# Editing a minibinder against ribosomal protein bL12

The target is the bacterial large ribosomal subunit protein bL12.

Target sequence: MATDAPVREFSQKVKELGDAIVSLPLKEVKELNDYLEIVHGIKPAAGAVMVAGGPMAGGGAGGEAAAQQEKTEFDVILENFGANKLKVITAVRTLIPGISLADAKKLVEGAPSKIKEGVSKEEAQKAKEALEKEGATVSIK

Starting binder: SRRRAFRRELERYREVEGVDLPDELVRQLVEAVDEEPLRETGAEMMAVDARERALARGASPEEAGRAYARTLRLFREMFRRALQQQ

Structure prediction before any mutation:
């Protein structure tokens, strides 16, 4: 029951809430989502609420049209390739299919450089993690 | 032992070709022996570097392409021989 130092253990309260949510019928999951949004102002896609240029964010969470003009898109900047240039180049070629080795090498050696442009937050985060796994320093902008 | 065999060949390449290979690059190429994607990237990187050096010296695009192809073949063969070590 105690809040333990090991984050692998969850409090009973957290476990009970999680299990309850998983058990909800689909209808009730939708209703919970609506309640959180309407009553508490909690949007299911928190990243969408932060969309740059959203029209006062009134429909940010559900705004389909806003995503096309708005800054829901991010750039992945390789700030530094770190200790292993070869692994970072290999990762860049995985992240940008079809890029030539010469171009990938230029991007990595020319850091800070833009590896991805105009991608979703999720894609940007995955790219950042893949490059950081190889020792690079990466920014999402 | 694969890494040692490859390292010996890479050191010979550096000496024979007179190419300036930083120790860090040597280490990374030696480490690449065990993983196919890294071997391929390493071989291609060396081939690109050879092409760029040729162009910088005023070589024609055709001559630079031959430097690329020769270097790529050389490194692929070096990796292949290292993989045959037991």
């Amino acid at each position: 029951m105690a809040t333990d130092a090991p984050v692998r253990e969850f409090s009973q309260k957290v476990k009970e809430l999680g299990d309850a949510i998983v058990s909800l019928p689909l209808k009730e999951v939708k209703e919970l989502n609506d309640y959180l949004e309407i009553v508490h102002g909690i949007k299911p896609a928190a990243g969408a609420v932060m969309v740059a240029g959203g029209p006062m964010a009134g429909g940010g969470a559900g705004g389909e049209a806003a995503a096309q003009q708005e800054k829901t898109e991010f750039d992945v900047i390789l700030e530094n390739f770190g200790a292993n240039k070869l692994k970072v180049i290999t990762a860049v070629r995985t992240l940008i299919p079809g890029i030539s080795l010469a171009d990938a090498k230029k991007l990595v050696e020319g850091a800070p450089s833009k590896i991805k442009e105009g991608v979703s937050k999720e894609e940007a985060q995955k790219a950042k993690e893949a490059l950081e796994k190889e020792g690079a320093t990466v920014s999402i902008k | 032992s694969r890494r040692r065999a490859f390292r010996r060949e890479l050191e010979r390449y550096r000496e024979v070709e007179g190419v300036d290979l930083p120790d860090e690059l040597v280490r990374q190429l030696v480490e690449a022996v065990d993983e196919e994607p890294l071997r391929e990237t390493g071989a291609e990187m060396m081939a690109v570097d050879a092409r760029e050096r040729a162009l910088a010296r005023g070589a024609s695009p055709e001559e630079a392409g031959r430097a690329y192809a020769r270097t790529l073949r050389l490194f692929r063969e070096m990796f292949r021989r290292a993989l045959q070590q037991q």

All structures and binding effects here are computed predictions, not experimental findings.

## Mutant 1: E44→I and R51→E

When you put E44→I and R51→E into the binder, predicted affinity for the target falls. Both sit on helix 3. In the parent, here the starting design, E44 forms a salt bridge with target R93 and rests against target L101, while R51 only grazes target A102.

The mutant cannot be placed reliably on the target, so there are no new contacts to read. Losing the salt bridge is the obvious suspect, but this pair alone cannot tell us which edit is responsible. Neither is kept.

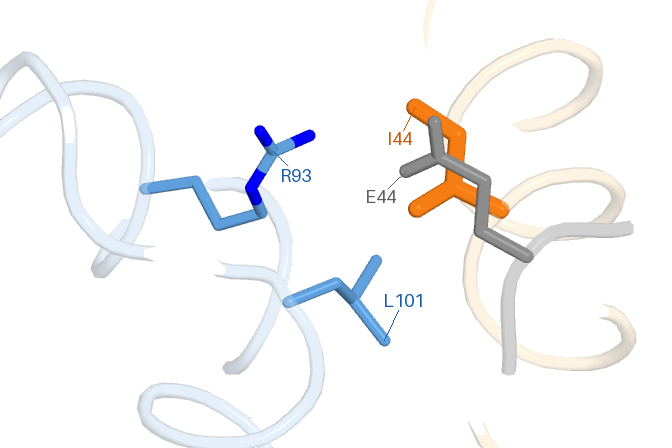
E44→I beside target R93 and L101, with the old side chain gray, the new one orange and the target's residues blue. These views use one predicted model apiece and draw its polar contacts as dashes; some don't hold up in repeat predictions, and the text doesn't count them.

## Mutant 2: G42→P and E44→Y

The mutant carrying G42→P and E44→Y is predicted to bind the target far worse than the parent. Binder G42 lies within helix 3, just brushing target L86, and proline there would remove a backbone hydrogen bond and could bend the helix. Tyrosine at 44, meanwhile, has no negative charge to offer target R93. No convincing complex emerges, and either edit could be to blame. The parent stays.

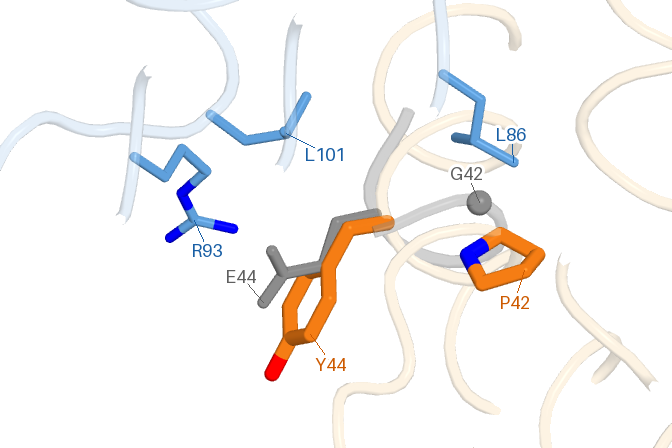
G42→P and E44→Y, laid onto the parent's pose, near target L86, R93 and L101.

## Mutant 3: E44→D

In the E44→D mutant, the modelled interaction with the target is weakened. Aspartate keeps the charge but is a methylene shorter, and the binding geometry becomes uncertain. I infer that reach matters too: glutamate can extend its carboxylate to target R93 while laying its carbon stem against target L101. We keep E44.

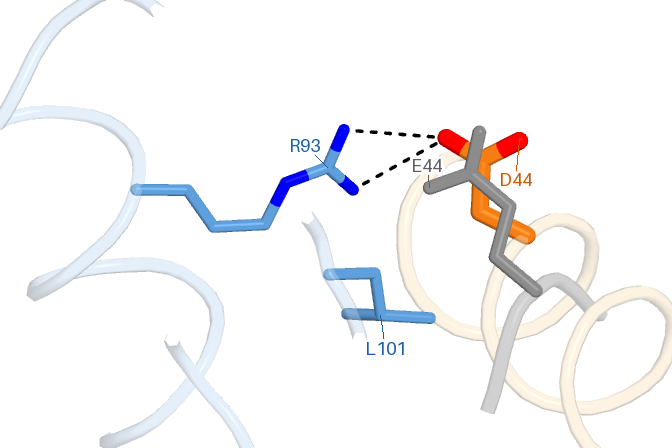
E44→D with target R93 and L101.

## Mutant 4: T41→V

For T41→V, the predicted effect on binding is neutral. In the parent, this helix 3 threonine sits against target L86 and I89 and hydrogen-bonds to target T90. Valine, with a methyl in place of the hydroxyl, instead packs against target T90 and L101, and binder L38 loses its touch on T90. It looks like an even trade of a polar contact for nonpolar ones, and the parent is unchanged.

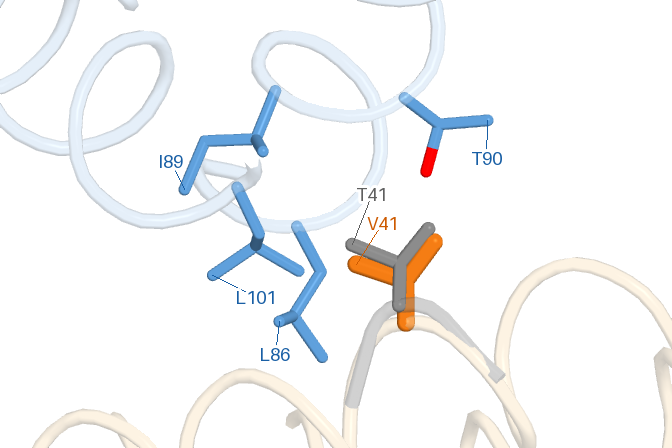
T41→V among target L86, I89, T90 and L101.

## Mutant 5: A32→R

A32→R, applied to this binder, is predicted to yield a much looser complex. The parent's alanine, on helix 2, makes only glancing contact with target L86, and the mutant has no well-defined binding mode. A light contact need not mean spare room: a long, charged arginine probably crowds this spot and makes a poor neighbor for leucine. The edit is dropped.

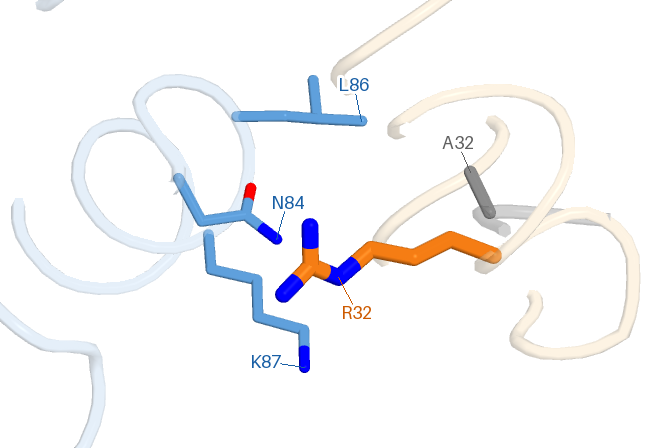
A32→R, superimposed on the parent's pose, near target N84, L86 and K87.

## Mutant 6: E44→I

Put E44→I into the binder by itself, and computed affinity falls steeply. Isoleucine could in principle pack against target L101, but it cannot pair with target R93, and the mutant finds no dependable placement.

This isolates one edit from mutant 1 and shows that it suffices to do damage. The double mutant suffers less, so R51→E may soften the loss, though the contacts do not say how. E44 stays.

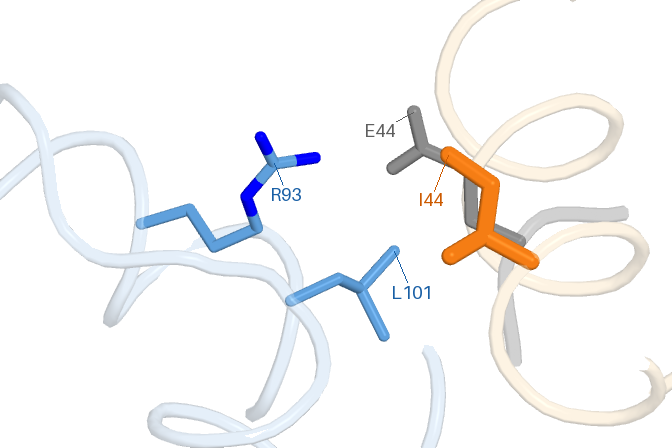
E44→I as a single edit, facing target R93 and L101.

## Mutant 7: Q28→L

The Q28→L mutant is expected to bind the target worse. From helix 2, the parent's glutamine hydrogen-bonds to the backbone of target A83, K85 and L86 and leans on target N84, where a loop runs into a helix. Exposed backbone groups at such a junction need polar partners, which leucine cannot supply. That is the likely explanation, although the mutant's pose is too uncertain to check it. The edit is not kept.

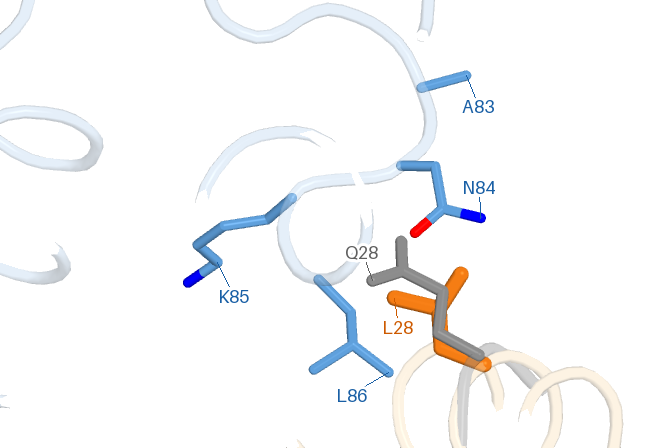
Q28→L beside target A83, N84, K85 and L86.

## Mutant 8: Q28→N

In the Q28→N mutant, the predicted interaction with the target is strengthened. Asparagine keeps the amide on a shorter stem. It still lies against target N84, but the glutamine's hydrogen bonds to the backbone are not seen in this model. Over on helix 3, binder V48 gains contact with target K105.

The local contacts do not explain the gain; perhaps the shorter side chain lets the whole binder settle a little differently. This mutant becomes the parent.

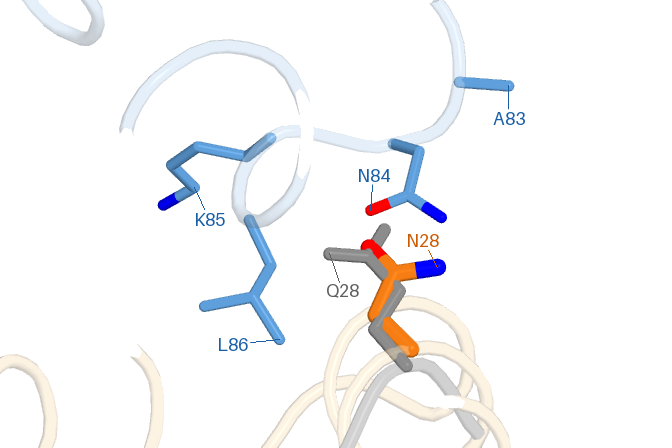
Q28→N against the target stretch from A83 to L86.

## Mutant 9: E24→W

The computed effect of E24→W on binding is unfavorable. Binder E24, on helix 2, touches A83 in the target's loop. Tryptophan offers much more surface to bury, but the mutant gives no trustworthy pose. The loop may have no pocket for so large a ring, or the lost charge may matter. The parent keeps E24.

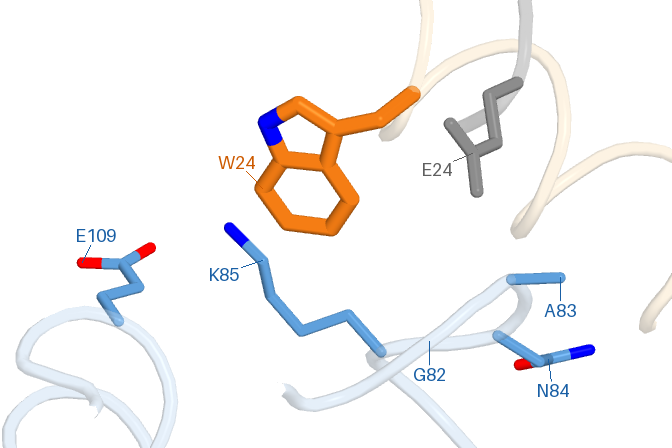
E24→W with target G82, A83, N84, K85 and E109.

## Mutant 10: N28→T

Applied to the parent, N28→T yields a far looser binder in the prediction. The asparagine rests on target N84, whereas with threonine the binder has no clear seat on the target. Threonine is polar, but it branches close to the backbone and has no amide. Taken with glutamine and leucine, this suggests that position 28 needs an amide specifically. N28 is retained.

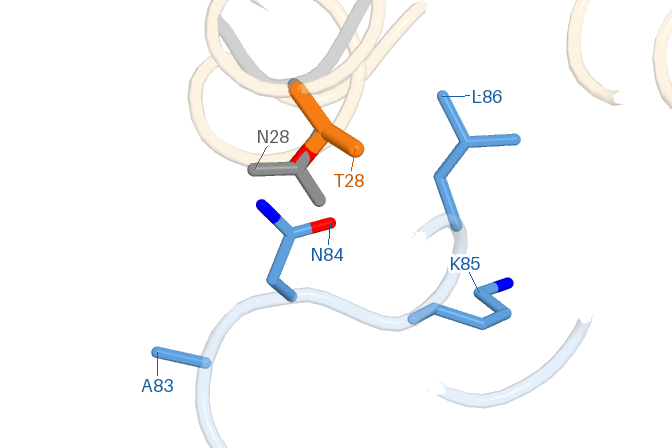
N28→T, overlaid on the parent's pose, beside target A83, N84, K85 and L86.

## Mutant 11: Q85→E

When you put Q85→E into the binder, predicted affinity holds. This position is in the binder's C-terminal tail, and neither side chain makes lasting contact with the target. The contact between binder V48 and target K105 drops out, with no evident cost. The edit is not carried forward.

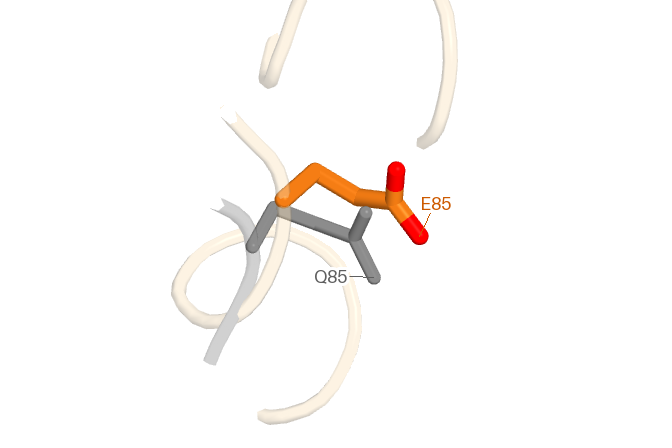
Q85→E in the binder, with no target residue close enough to draw.

## Mutant 12: P37→E and M45→Y

The mutant with P37→E and M45→Y is predicted to bind the target better. Both edits are on helix 3. Binder P37 only skims target T90, and E37 has no stable partner on the target. Binder M45 lies against target L86 and K105; tyrosine keeps those contacts, extends to target K85, I89 and E109, and hydrogen-bonds to K85 and E109.

Elsewhere, binder N28 and L29 pick up target L86, and binder E31 hydrogen-bonds to target N84, while the salt bridge from binder D49 to target K105 is lost. Tyrosine, with a ring for packing and a hydroxyl for the polar rim, plausibly suits this patch. But removing a proline could also affect the helix, and neither edit is tested alone. Both enter the new parent.

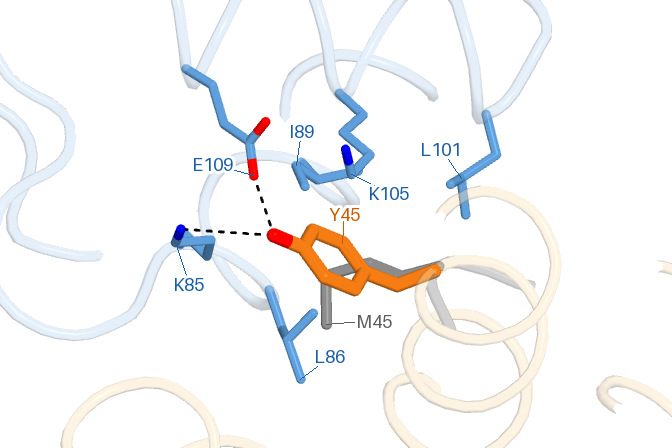
M45→Y among target K85, L86, I89, L101, K105 and E109.

## Mutant 13: T41→V

With T41→V in the current parent, the modelled interaction is strengthened. Valine keeps the threonine's contact with target L86 and gives up its hydrogen bond to target T90. The bond from binder E31 to target N84 also goes, so no new contact accounts for the gain.

The same edit is neutral in mutant 4, before N28, E37 and Y45 are present. Position 41 is a helical turn from both 37 and 45, and its altered surroundings may now favor a nonpolar side chain. V41 is carried forward.

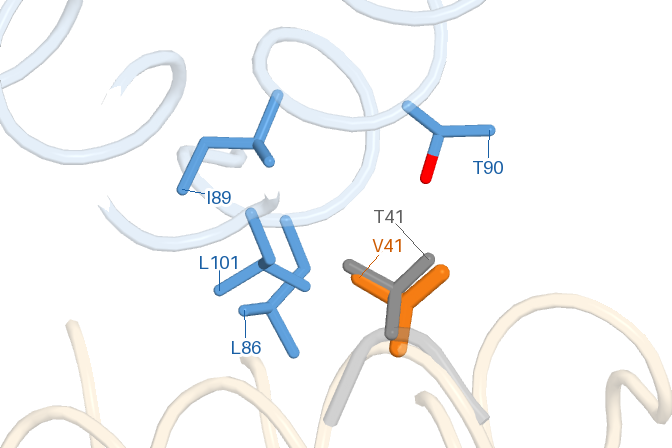
T41→V with target L86, I89, T90 and L101 around it.

## Mutant 14: L38→R and E44→V

For L38→R with E44→V, the predicted effect on binding is strongly unfavorable. In the parent's helix 3, L38 nestles against target L86 and K87, and E44 still engages target R93 and L101. Arginine would bring positive charge next to the target's lysine, and valine cannot form the salt bridge. With no credible pose, I cannot divide the blame, though the result fits the other replacements of E44. Both edits are discarded.

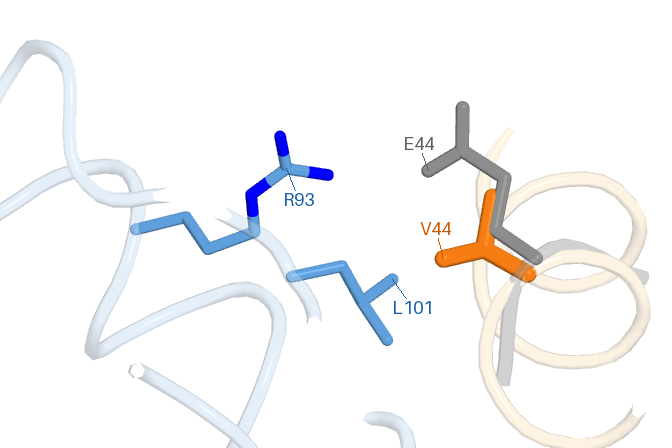
E44→V, laid onto the parent's pose, near target R93 and L101.

## Mutant 15: Q85→E

Q85→E, applied to the current parent, yields a binder of about equal predicted affinity. As in mutant 11, this tail residue has no persistent contact with the target before or after, so the added charge presumably faces solvent. The parent stands.

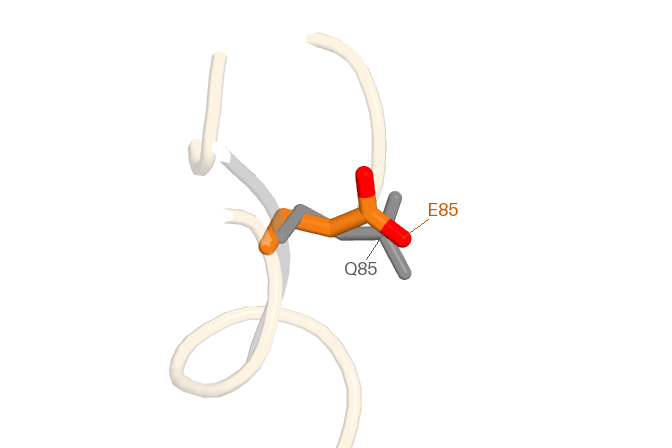
Q85→E in close-up, with no target residue in drawing range.

## Mutant 16: D23→P

Put D23→P into the binder, and expected affinity stays about level. Neither residue engages the target in any sustained way. Position 23 is in helix 2, apparently near its start, where proline is usually easier to accommodate than in mid-helix. The edit is not adopted.

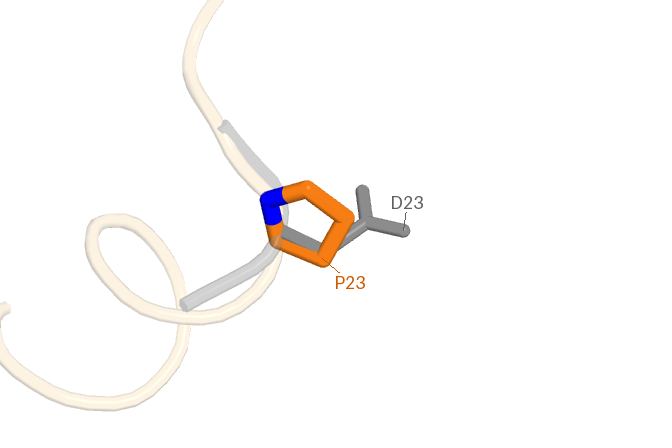
D23→P in the binder, with no target residue near enough to show.

## The best design and what the target wants

The best design is mutant 13, which carries Q28→N, P37→E, T41→V and M45→Y and is predicted to bind far better than the starting design.

Final binder: SRRRAFRRELERYREVEGVDLPDELVRNLVEAVDEEELREVGAEYMAVDARERALARGASPEEAGRAYARTLRLFREMFRRALQQQ

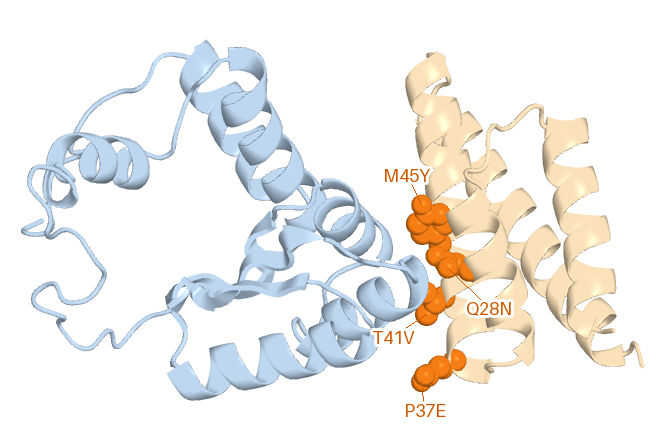
The whole final complex, with the target pale blue, the binder pale orange and the side chains changed by Q28→N, P37→E, T41→V and M45→Y as orange spheres.

The final interface is modelled with confidence and centers on target L86, which binder N28, L29, L38, V41 and Y45 surround. Here the predictions favor nonpolar side chains at 29, 38 and, in this background, 41. At 28 they favor asparagine, which in the final model does hydrogen-bond to the backbone of target A83 and K85. At 45 they favor tyrosine, tested only alongside E37, which combines broad packing with hydrogen bonds to target K85 and E109.

Beside this core, binder V48 covers target L101, A102 and K105, and glutamates meet the target's positive charges: binder E35, E44 and E52 pair with target K87, R93 and K105, respectively. At 44, both charge and length appear to matter.

The predictions argue against replacing E44, removing the amide at 28, or putting bulky residues such as arginine at 32 and tryptophan at 24. They give no reason to edit binder positions 23 and 85, which lie off the interface.